Mutations at an antibody interface with a PaaI family thioesterase

The target was a PaaI family thioesterase from a Deltaproteobacteria bacterium: MPEENREEEFEKIAEALSESPYYKHLGMKIVKIRDKSSEAHLVLGAEHKNIWNTIHGGAVASLLDSTCGSSLYSMLDTDEGAITVDLRVNYLAPPREGLMIGKGKFVHRTRNLAWSEAEAYDNDGKLVARAQAIHRIIKRDWGK

The starting binder was an antibody Fv: VH: QVQLKQSDAELVKPGASVKISCKASGYNFAFFRTHWVKQKPEQGLDWIGYIRASDGTIKYNEKFKDKVTLTADKSSSTASMHLNSLTSEDSAVYFCKRSSPVNSYWGQGTTLTVSS VL: DILMTQSHKFMSTSVGDRVSITCKASQDVRGYVAWYQQKPGRSPKVLIYSALVRATGVPDRFTGSGSGTDFTLTISNVQSEDLTDYFCQQDYNYPDTFGVGTKLELK

Backbone model:
């Protein structure tokens, strides 16, 4: 018999992340995890604004960090997880209210480290920001 | 393909109990929440609760907590909803559904009629 | 419980028209809103999730908009098969709650 369906494993992970308190607090979901790639959504509104009534850069960074991390799962064993040790964000255009889409890709893995990249787009497809991330790979129990 | 097949329509007497079943196929049933929803004509939809068989997690809408018991059987990929002490207010169509971050898969519905 | 209010139970339209169905949440739901279509005797079908995103296989004439507490489903170029029931749902906090629905009818 074939091994467990990896697409269903990715769906389980996406659901678990999307239902966590931080994701719900922000209005963020992981909508797709695939081989070496990911997609996440963040619905930006009044609660994401800074004191100048513009979208806080931290909301964009949260989307990019989550998108980067989610792109790693096809390259992790089922008993592995990842924690962020470095996130670099380049802010390229002002973010706007509405849907922001994070698209992530895996870049490289060693035994203990993983590299990934992500880009953030507004609902019109305009590139708002991009990021590079480094994660440390750790042993985790995902509930089998 | 993801499918949820519900048990047939039921006609029952007041005071009785009934079990409505929902058999899943095309996916790993135990990994995902199975939700239950009640729909009365002209009164809209009420979320009843969910069950996840992998870890035994159950959550009930408070308004159904004393009416409904949710169970699941991993080996048959079947979720079941038991309704007790039936009254005419329980007459409705009941749906099971599986949700994901980007989609929702519904059973065909089971009509329950509570009549003397 | 979060109340989802659709202010119109019925709306009249014609084939080819543009119609907007509204839904208001009693509190900020962080965009955790879905829109469903339901034909008589059938189970609901998701059209829009996360307030703004069309589900796979849903025609481009269906669009979602809004944020915070105010959400809208817009149907452009209404087709005869679109003359049925539509309702919103929040899944931000349990219990999940639904709007009572809006029936779209031929003018």
């Amino acid at each position: 018999m074939p091994e467990e369906n990896r697409e269903e494993e990715f769906e389980k992970i996406a659901e678990a992340l999307s239902e966590s308190p931080y994701y719900k607090h922000l209005g963020m979901k992981i909508v797709k995890i695939r081989d070496k790639s990911s997609e996440a959504h963040l619905v930006l509104g009044a609660e994401h604004k800074n004191i100048w009534n513009t979208i806080h850069g931290g909301a964009v960074a949260s989307l990019l960090d989550s998108t980067c991390g989610s792109s790693l799962y096809s390259m992790l064993d089922t008993d592995e997880g990842a924690i962020t040790v470095d996130l670099r964000v380049n802010y390229l255009a002002p973010p706007r209210e509405g849907l922001m889409i994070g698209k992530g890709k895996f870049v490289h893995r060693t035994r203990n480290l993983a590299w990934s990249e992500a880009e953030a787009y507004d609902n019109d497809g305009k590139l708002v920001a991009r990021a590079q991330a480094i994660h440390r790979i750790i042993k985790r129990d995902w509930g089998k | 393909q993801v499918q949820l097949k519900q048990s047939d329509a039921e006609l029952v007497k007041p005071g009785a109990s009934v079990k409505i079943s929902c058999k899943a196929s095309g996916y790993n049933f135990a990994f995902f929440r199975t939700h239950w929803v009640k729909q009365k004509p002209e009164q809209g939809l009420d979320w009843i609760g969910y069950i996840r068989a992998s870890d035994g997690t159950i959550k009930y809408n408070e308004k159904f907590k004393d009416k409904v018991t949710l169970t699941a059987d991993k080996s048959s990929s079947t979720a079941s909803m038991h309704l007790n002490s039936l009254t005419s207010e329980d007459s409705a169509v009941y749906f099971c559904k599986r949700s994901s971050p980007v989609n929702s898969y519904w059973g065909q519905g089971t009509t329950l009629t509570v009549s003397s | 419980d979060i109340l989802m209010t659709q202010s119109h139970k019925f709306m009249s339209t014609s084939v080819g028209d543009r119609v907007s169905i509204t839904c208001k949440a009693s509190q900020d739901v962080r965009g955790y809103v879905a829109w469903y279509q339901q034909k008589p005797g059938r189970s609901p079908k998701v059209l829009i999730y996360s307030a703004l995103v069309r589900a796979t296989g849903v025609p481009d004439r269906f669009t979602g908009s809004g944020s915070g507490t105010d959400f809208t489903l817009t149907i452009s170029n209404v087709q005869s098969e679109d003359l049925t029931d539509y309702f919103c749902q929040q899944d931000y906090n349990y219990p999940d709650t639904f709007g009572v629905g809006t029936k779209l009818e031929l003018k």

The site spanned a charged helical stretch (Glu8, Glu11, Lys12, Glu15, Glu19), a segment from Lys24 to Val31 running from helix through loop into strand, a patch around His41, Val43 and Leu99, and the loop residue Glu47. Target residues carry no prefix here, while H: and L: mark the antibody's heavy and light chains, each numbered sequentially. The heavy chain mainly faced the charged helix, and the light chain covered most of the rest.

All structures and binding changes came from a computational model's predictions, and none was measured. Each mutant was made from, and compared with, the best design so far, called the working design.

The first mutant combined H:Ser99Ala and L:Arg30Trp. The serine had grazed Glu15, while the arginine had hydrogen-bonded to the His25 backbone and lain against Gly27 and Glu47. Predicted affinity fell. No reliable pose emerged, and although losing a positive charge beside Glu47 was a plausible cost, the two mutations were not separated.

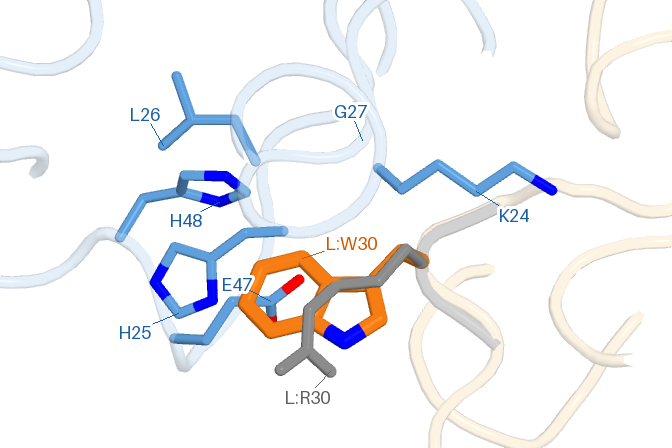
L:Arg30Trp, laid onto the earlier design's pose, with the old side chain gray, the new one orange, and target residues including His25, Gly27 and Glu47 blue. Throughout, dashed lines are the polar contacts of just the one model drawn; a bond that most other predictions lack is treated as absent in the text.

H:Phe31Leu replaced a CDR-H1 ring that rested on Lys12. It was predicted to be harmless, though it brought no gain and was not kept. Leucine made the same contact, suggesting that the lysine's hydrocarbon stem did not need an aromatic partner.

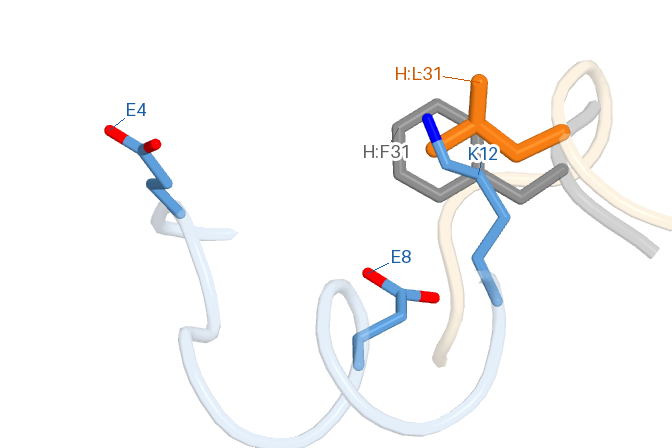
H:Phe31Leu beside Glu8 and Lys12.

L:Tyr49Arg and L:Asp91Tyr altered a framework residue skimming Val31 and His41 and a CDR-L3 residue whose backbone hydrogen-bonded to Lys24. By the model, this mutant was less likely to bind. It could not be placed with confidence, so its contacts offered no explanation.

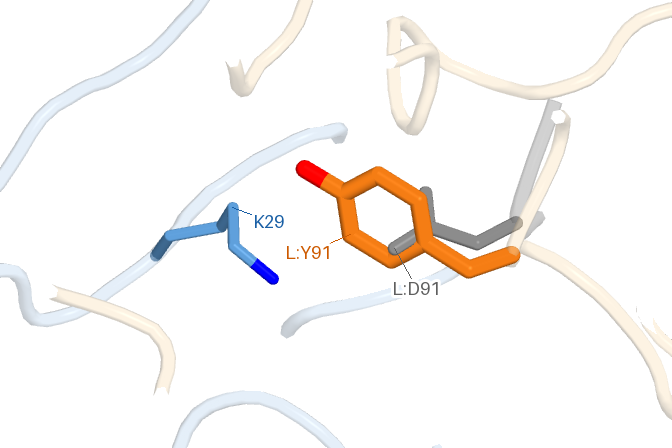
L:Asp91Tyr near Lys29.

L:Gly31Lys added a long, charged side chain where glycine had just reached Val43, and L:Tyr49Phe removed the hydroxyl near Val31 and His41. Together they lowered predicted affinity. The pose was uncertain, leaving crowding by the lysine as only one possible cause.

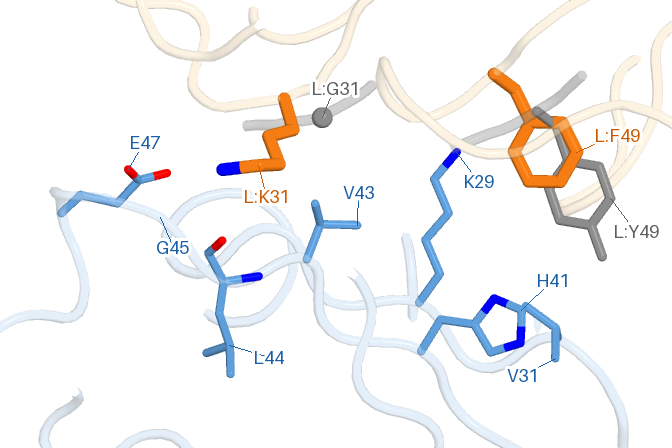
L:Gly31Lys and L:Tyr49Phe with Val31, His41 and Val43.

H:Arg33Lys was paired with L:Tyr32Phe. The arginine had formed salt bridges with Glu15 and Glu19. The tyrosine had lain against Lys24, Gly27 and Lys29 and hydrogen-bonded to the backbones of Ser18 and Met28. Predicted affinity rose, and this mutant became the working design. Lysine kept only the Glu19 bridge, and phenylalanine kept the packing without the hydrogen bonds. The lost polar contacts were apparently dispensable, perhaps because they scarcely repaid the cost of shedding water, but neither mutation could be credited alone.

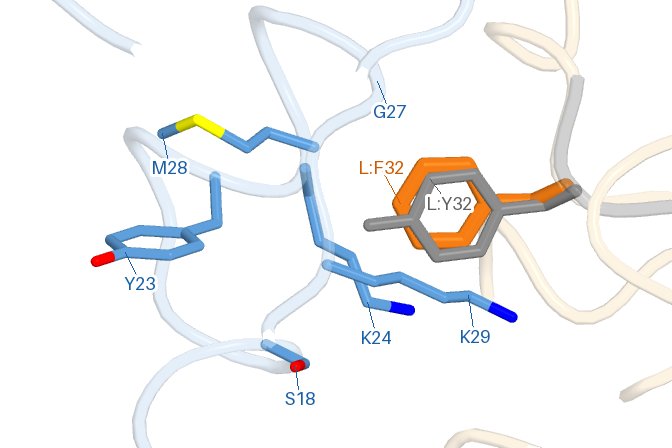
L:Tyr32Phe among Ser18, Lys24, Gly27, Met28 and Lys29.

H:Phe32Tyr added a hydroxyl to a ring lying against Glu8 and Glu11, while L:Tyr92Arg replaced a residue that met Lys24 through packing and a backbone hydrogen bond. The pair was predicted to be very harmful. No dependable pose resulted, though repulsion between the arginine and Lys24 may have contributed.

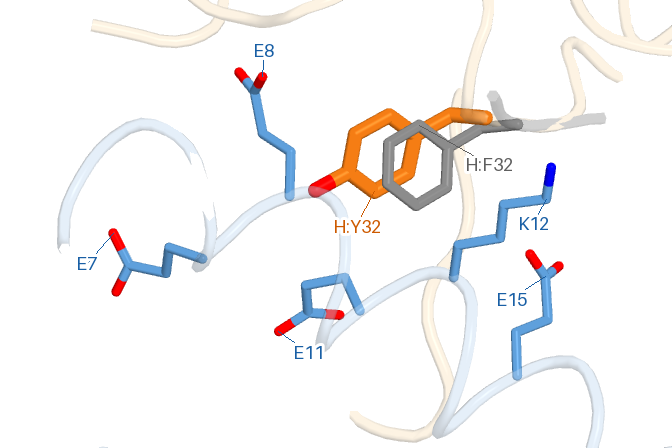
H:Phe32Tyr beside Glu8, Glu11 and Lys12.

H:Phe31Val and L:Phe32Pro removed two rings, the first touching Glu8 and Lys12, the second Lys24, Gly27 and Lys29. Binding became less likely, by the model. The complex was poorly defined, but both replacements offered less surface, and proline may also have distorted CDR-L1.

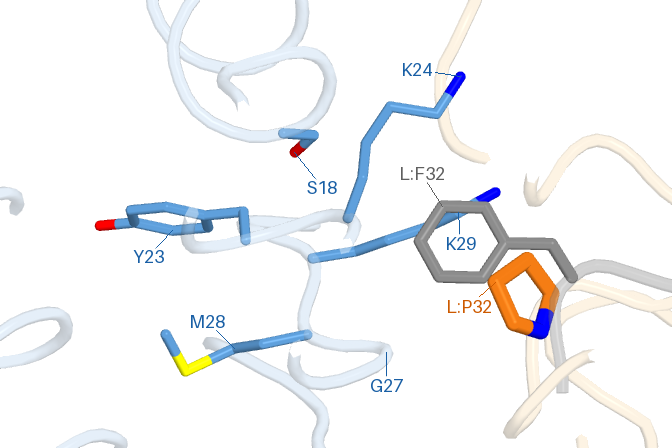
L:Phe32Pro with Lys24, Gly27 and Lys29.

H:Tyr27Asn changed a residue in marginal contact with Glu8. Predicted affinity held about steady, and the working design stayed as it was. The asparagine hydrogen-bonded to Glu8, H:Asn28 rearranged its own bond to that residue, and H:Phe32 reached Glu15, but H:Arg98 lost its salt bridge with Glu11. Gains and losses seemed to cancel.

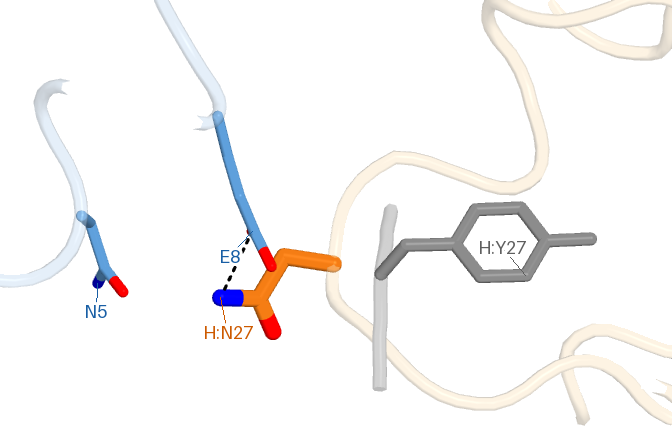
H:Tyr27Asn near Asn5 and Glu8, with the old binder laid onto the new pose.

L:Arg30Gln substituted a neutral amide for the arginine that bonded to the His25 backbone and lay against Glu47. Predicted affinity fell steeply. The model found no convincing pose, but this mutation stood alone, implying that the arginine's reach, its charge or both mattered beside the acidic loop residue.

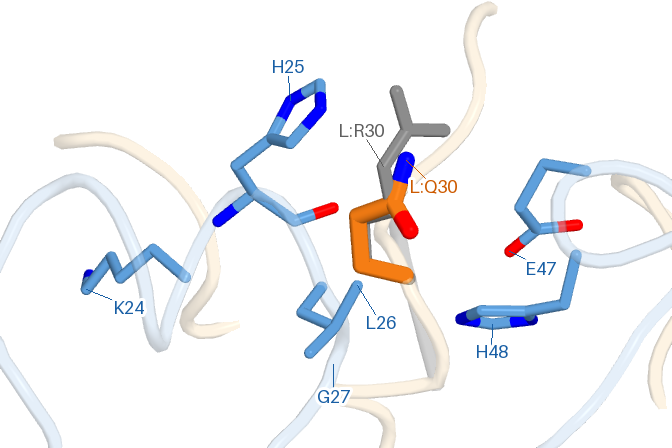
L:Arg30Gln beside His25 and Glu47.

H:Ser99Thr and L:Ser50Thr each added a methyl group to a loosely engaged serine, one near Glu15 and the other near Lys29 and Val43. The predicted effect was neutral, and neither was retained. Both threonines remained on the fringe, apparently adding little packing, while L:Asp91 lost its backbone bond to Lys24.

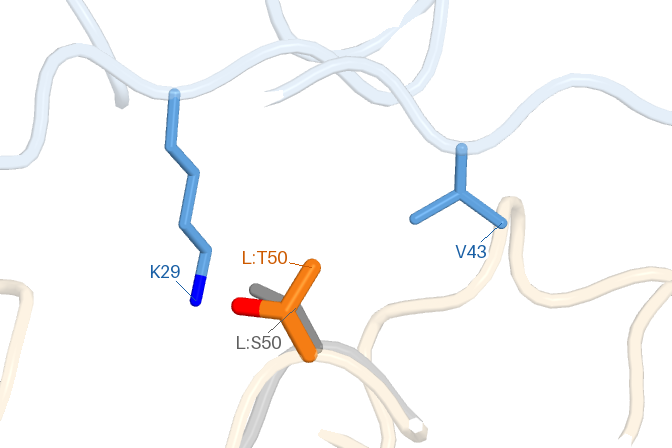
L:Ser50Thr near Lys29 and Val43.

L:Phe32Leu exchanged the ring against Lys24, Gly27 and Lys29 for a smaller, branched side chain. Predicted affinity rose sharply, and the mutation entered the working design. Leucine kept the same partners, and its surroundings tightened: Lys29 gained a salt bridge with L:Asp91 and a hydrogen bond with the H:Pro101 backbone, and L:Arg30 settled against Leu26, although L:Tyr92 lost its backbone bond to Lys24. Removing the ring probably gave Lys29 room to engage both chains while preserving nonpolar contact.

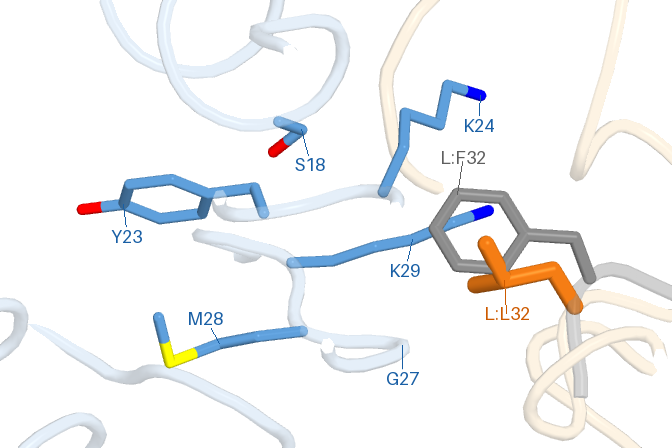
L:Phe32Leu among Lys24, Gly27 and Lys29.

L:Tyr92Glu put an acid in place of the ring resting on Lys24. The change was predicted to be harmful. Despite its opposite charge, glutamate hardly reached the lysine. Packing was also lost at L:Arg30, L:Leu32 and L:Tyr49, though L:Leu52 gained Val43. Covering the lysine's stem appeared to be worth more than matching its charge.

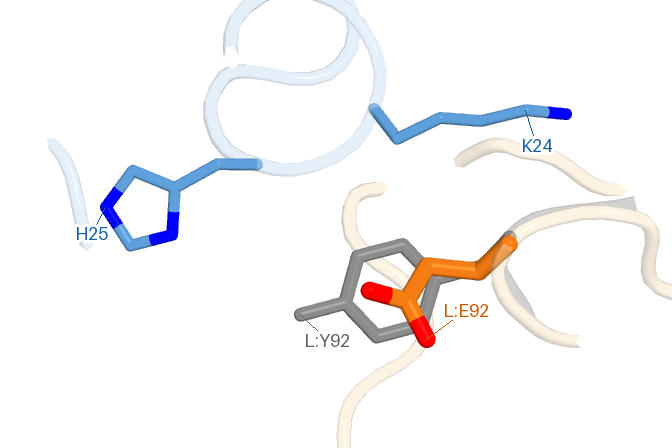
L:Tyr92Glu beside Lys24 and His25.

L:Leu32Ala trimmed the side chain contacting Lys24, Gly27 and Lys29, and L:Tyr49Phe altered a ring that by now leaned on His41. The model judged this mutant far less likely to bind. Neither new residue held a stable contact. The hydrogen bonds from H:Ser99 to Glu15 and from H:Pro101 to Lys29 disappeared, while that from L:Tyr92 to Lys24 returned. Alanine was probably too small, although the missing hydroxyl may have shared the blame.

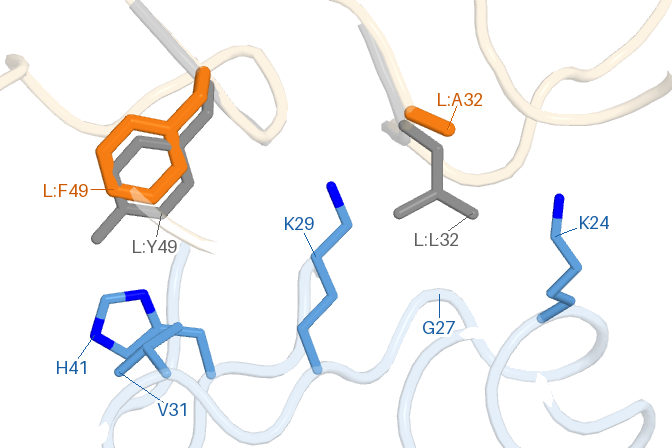
L:Leu32Ala and L:Tyr49Phe with Lys24, Lys29 and His41.

H:Gly26Lys introduced a positive charge at a position brushing Glu8, and L:Asp28Tyr removed a negative charge close to Glu47. Predicted affinity was essentially unchanged, so both were left behind. Each new side chain only grazed its glutamate, suggesting that these charges were too exposed to solvent to count for much.

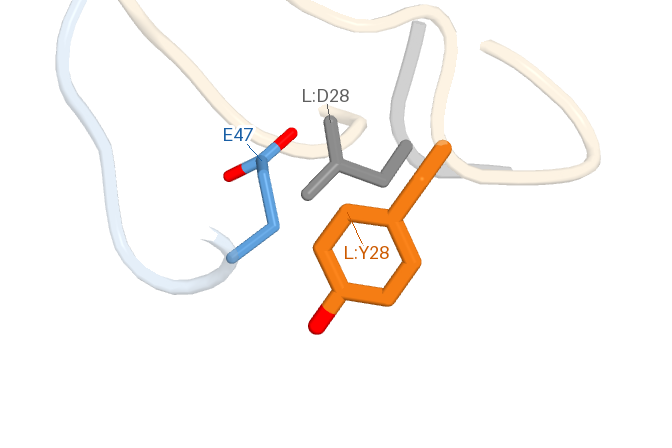
L:Asp28Tyr near Glu47.

H:Ser100Thr changed a residue lightly touching Glu11 and Glu15, while L:Leu32Tyr restored the original ring against Lys24, Gly27 and Lys29. A fall in predicted affinity followed. Threonine made no lasting contact. Tyrosine recovered its bonds to Ser18 and Met28, and L:Tyr92 its bond to Lys24, but the L:Asp91 salt bridge, the H:Ser99 hydrogen bond and the L:Arg30 contact with Leu26 were lost. This fitted the idea that a ring obstructed better contacts nearby, though the threonine's share was unknown.

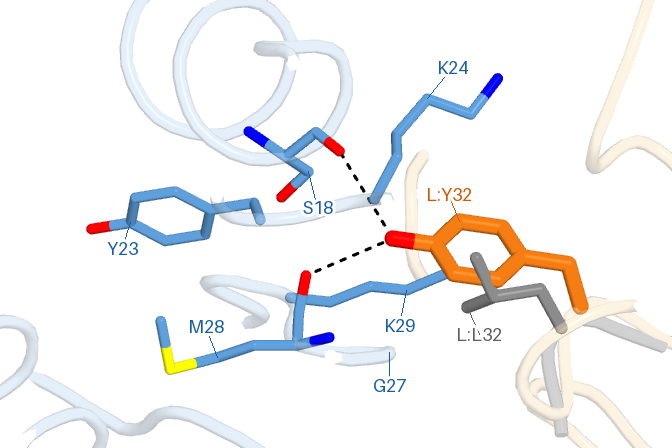
L:Leu32Tyr among Ser18, Lys24, Met28 and Lys29.

In CDR-L2, L:Leu52Ile and L:Val53Thr altered residues that covered Gly98 and Leu99, and His41 and Leu99, respectively. The combination was predicted to do harm. Isoleucine kept only Leu99, threonine made little contact, and L:Tyr49 slipped off His41. This patch seemed sensitive to side-chain shape, polarity or both.

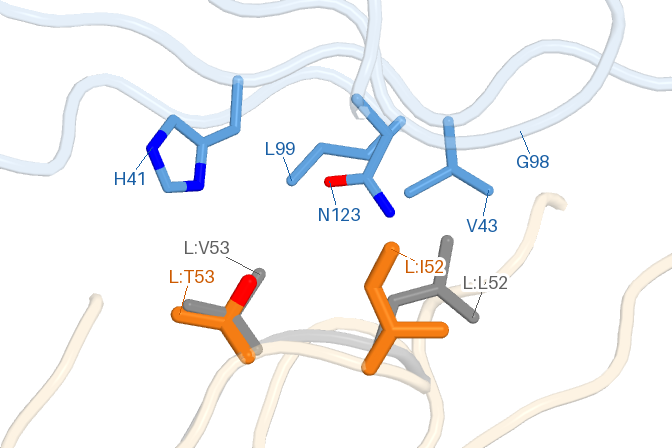
L:Leu52Ile and L:Val53Thr with His41, Gly98 and Leu99.

H:Asn28Lys came with H:Pro101Thr. The asparagine's backbone had hydrogen-bonded to Glu8, and the CDR-H3 proline had sat against Ala14 and Glu15 with its backbone bonded to Lys29. The pair was predicted to be helpful and was adopted. Lysine kept the backbone bond and also lay along Glu8, while threonine traded the proline's contacts for packing against Lys29 and Val31. Either the positive side chain beside the acidic helix or the closer fit to the strand could have produced the gain.

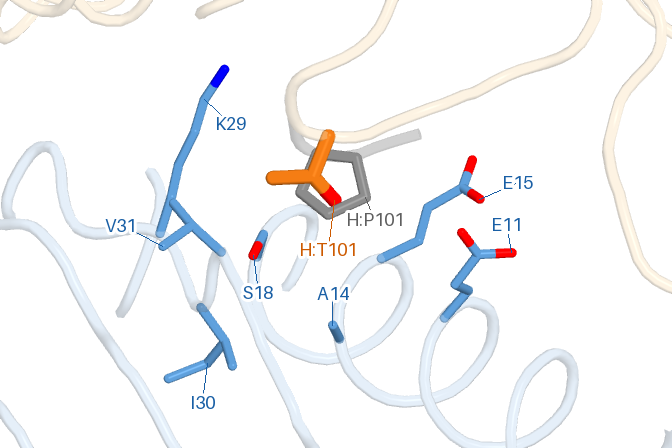
H:Pro101Thr among Ala14, Glu15, Lys29 and Val31.

That mutant was the best design overall: VH: QVQLKQSDAELVKPGASVKISCKASGYKFAFFKTHWVKQKPEQGLDWIGYIRASDGTIKYNEKFKDKVTLTADKSSSTASMHLNSLTSEDSAVYFCKRSSTVNSYWGQGTTLTVSS VL: DILMTQSHKFMSTSVGDRVSITCKASQDVRGLVAWYQQKPGRSPKVLIYSALVRATGVPDRFTGSGSGTDFTLTISNVQSEDLTDYFCQQDYNYPDTFGVGTKLELK

It carried H:Asn28Lys, H:Arg33Lys, H:Pro101Thr and L:Tyr32Leu, the last reached by way of phenylalanine. Its interface was modelled with confidence, and its predicted affinity was far above that of the start.

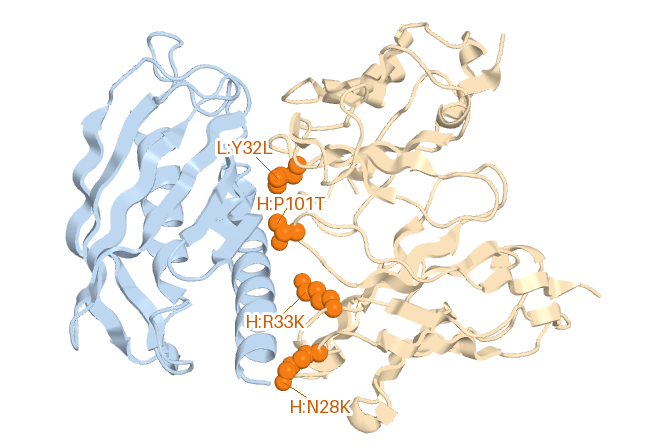
The final complex, with the target pale blue, the binder pale orange and the side chains that differ from the start as orange spheres.

Along the charged helix, the predictions favored a heavy chain mixing positive and nonpolar side chains: H:Lys28 at Glu8, H:Arg98 at Glu11 and H:Lys33 at Glu19, with H:Phe31 (where leucine also served) and H:Phe32 against Glu8 and Lys12. H:Ser99 bonded to Glu15, while H:Thr101 and H:Val102 covered the strand at Val31.

In the light chain, the clearest predicted preferences were a medium-sized aliphatic residue at L:32, arginine at L:30 and tyrosine at L:92, accompanied by L:Asp91 paired with Lys29 and by L:Tyr49, L:Leu52 and L:Val53 over His41 and Leu99. Single mutations argued against phenylalanine in place of L:Leu32, glutamine at L:30 and glutamate at L:92. Paired mutations cast less certain doubt on tyrosine, alanine or proline at L:32 and on altering the residues over His41 and Leu99. Better charge matching at the rim brought no predicted benefit, whereas the largest gain came from adjusting the size of one central side chain.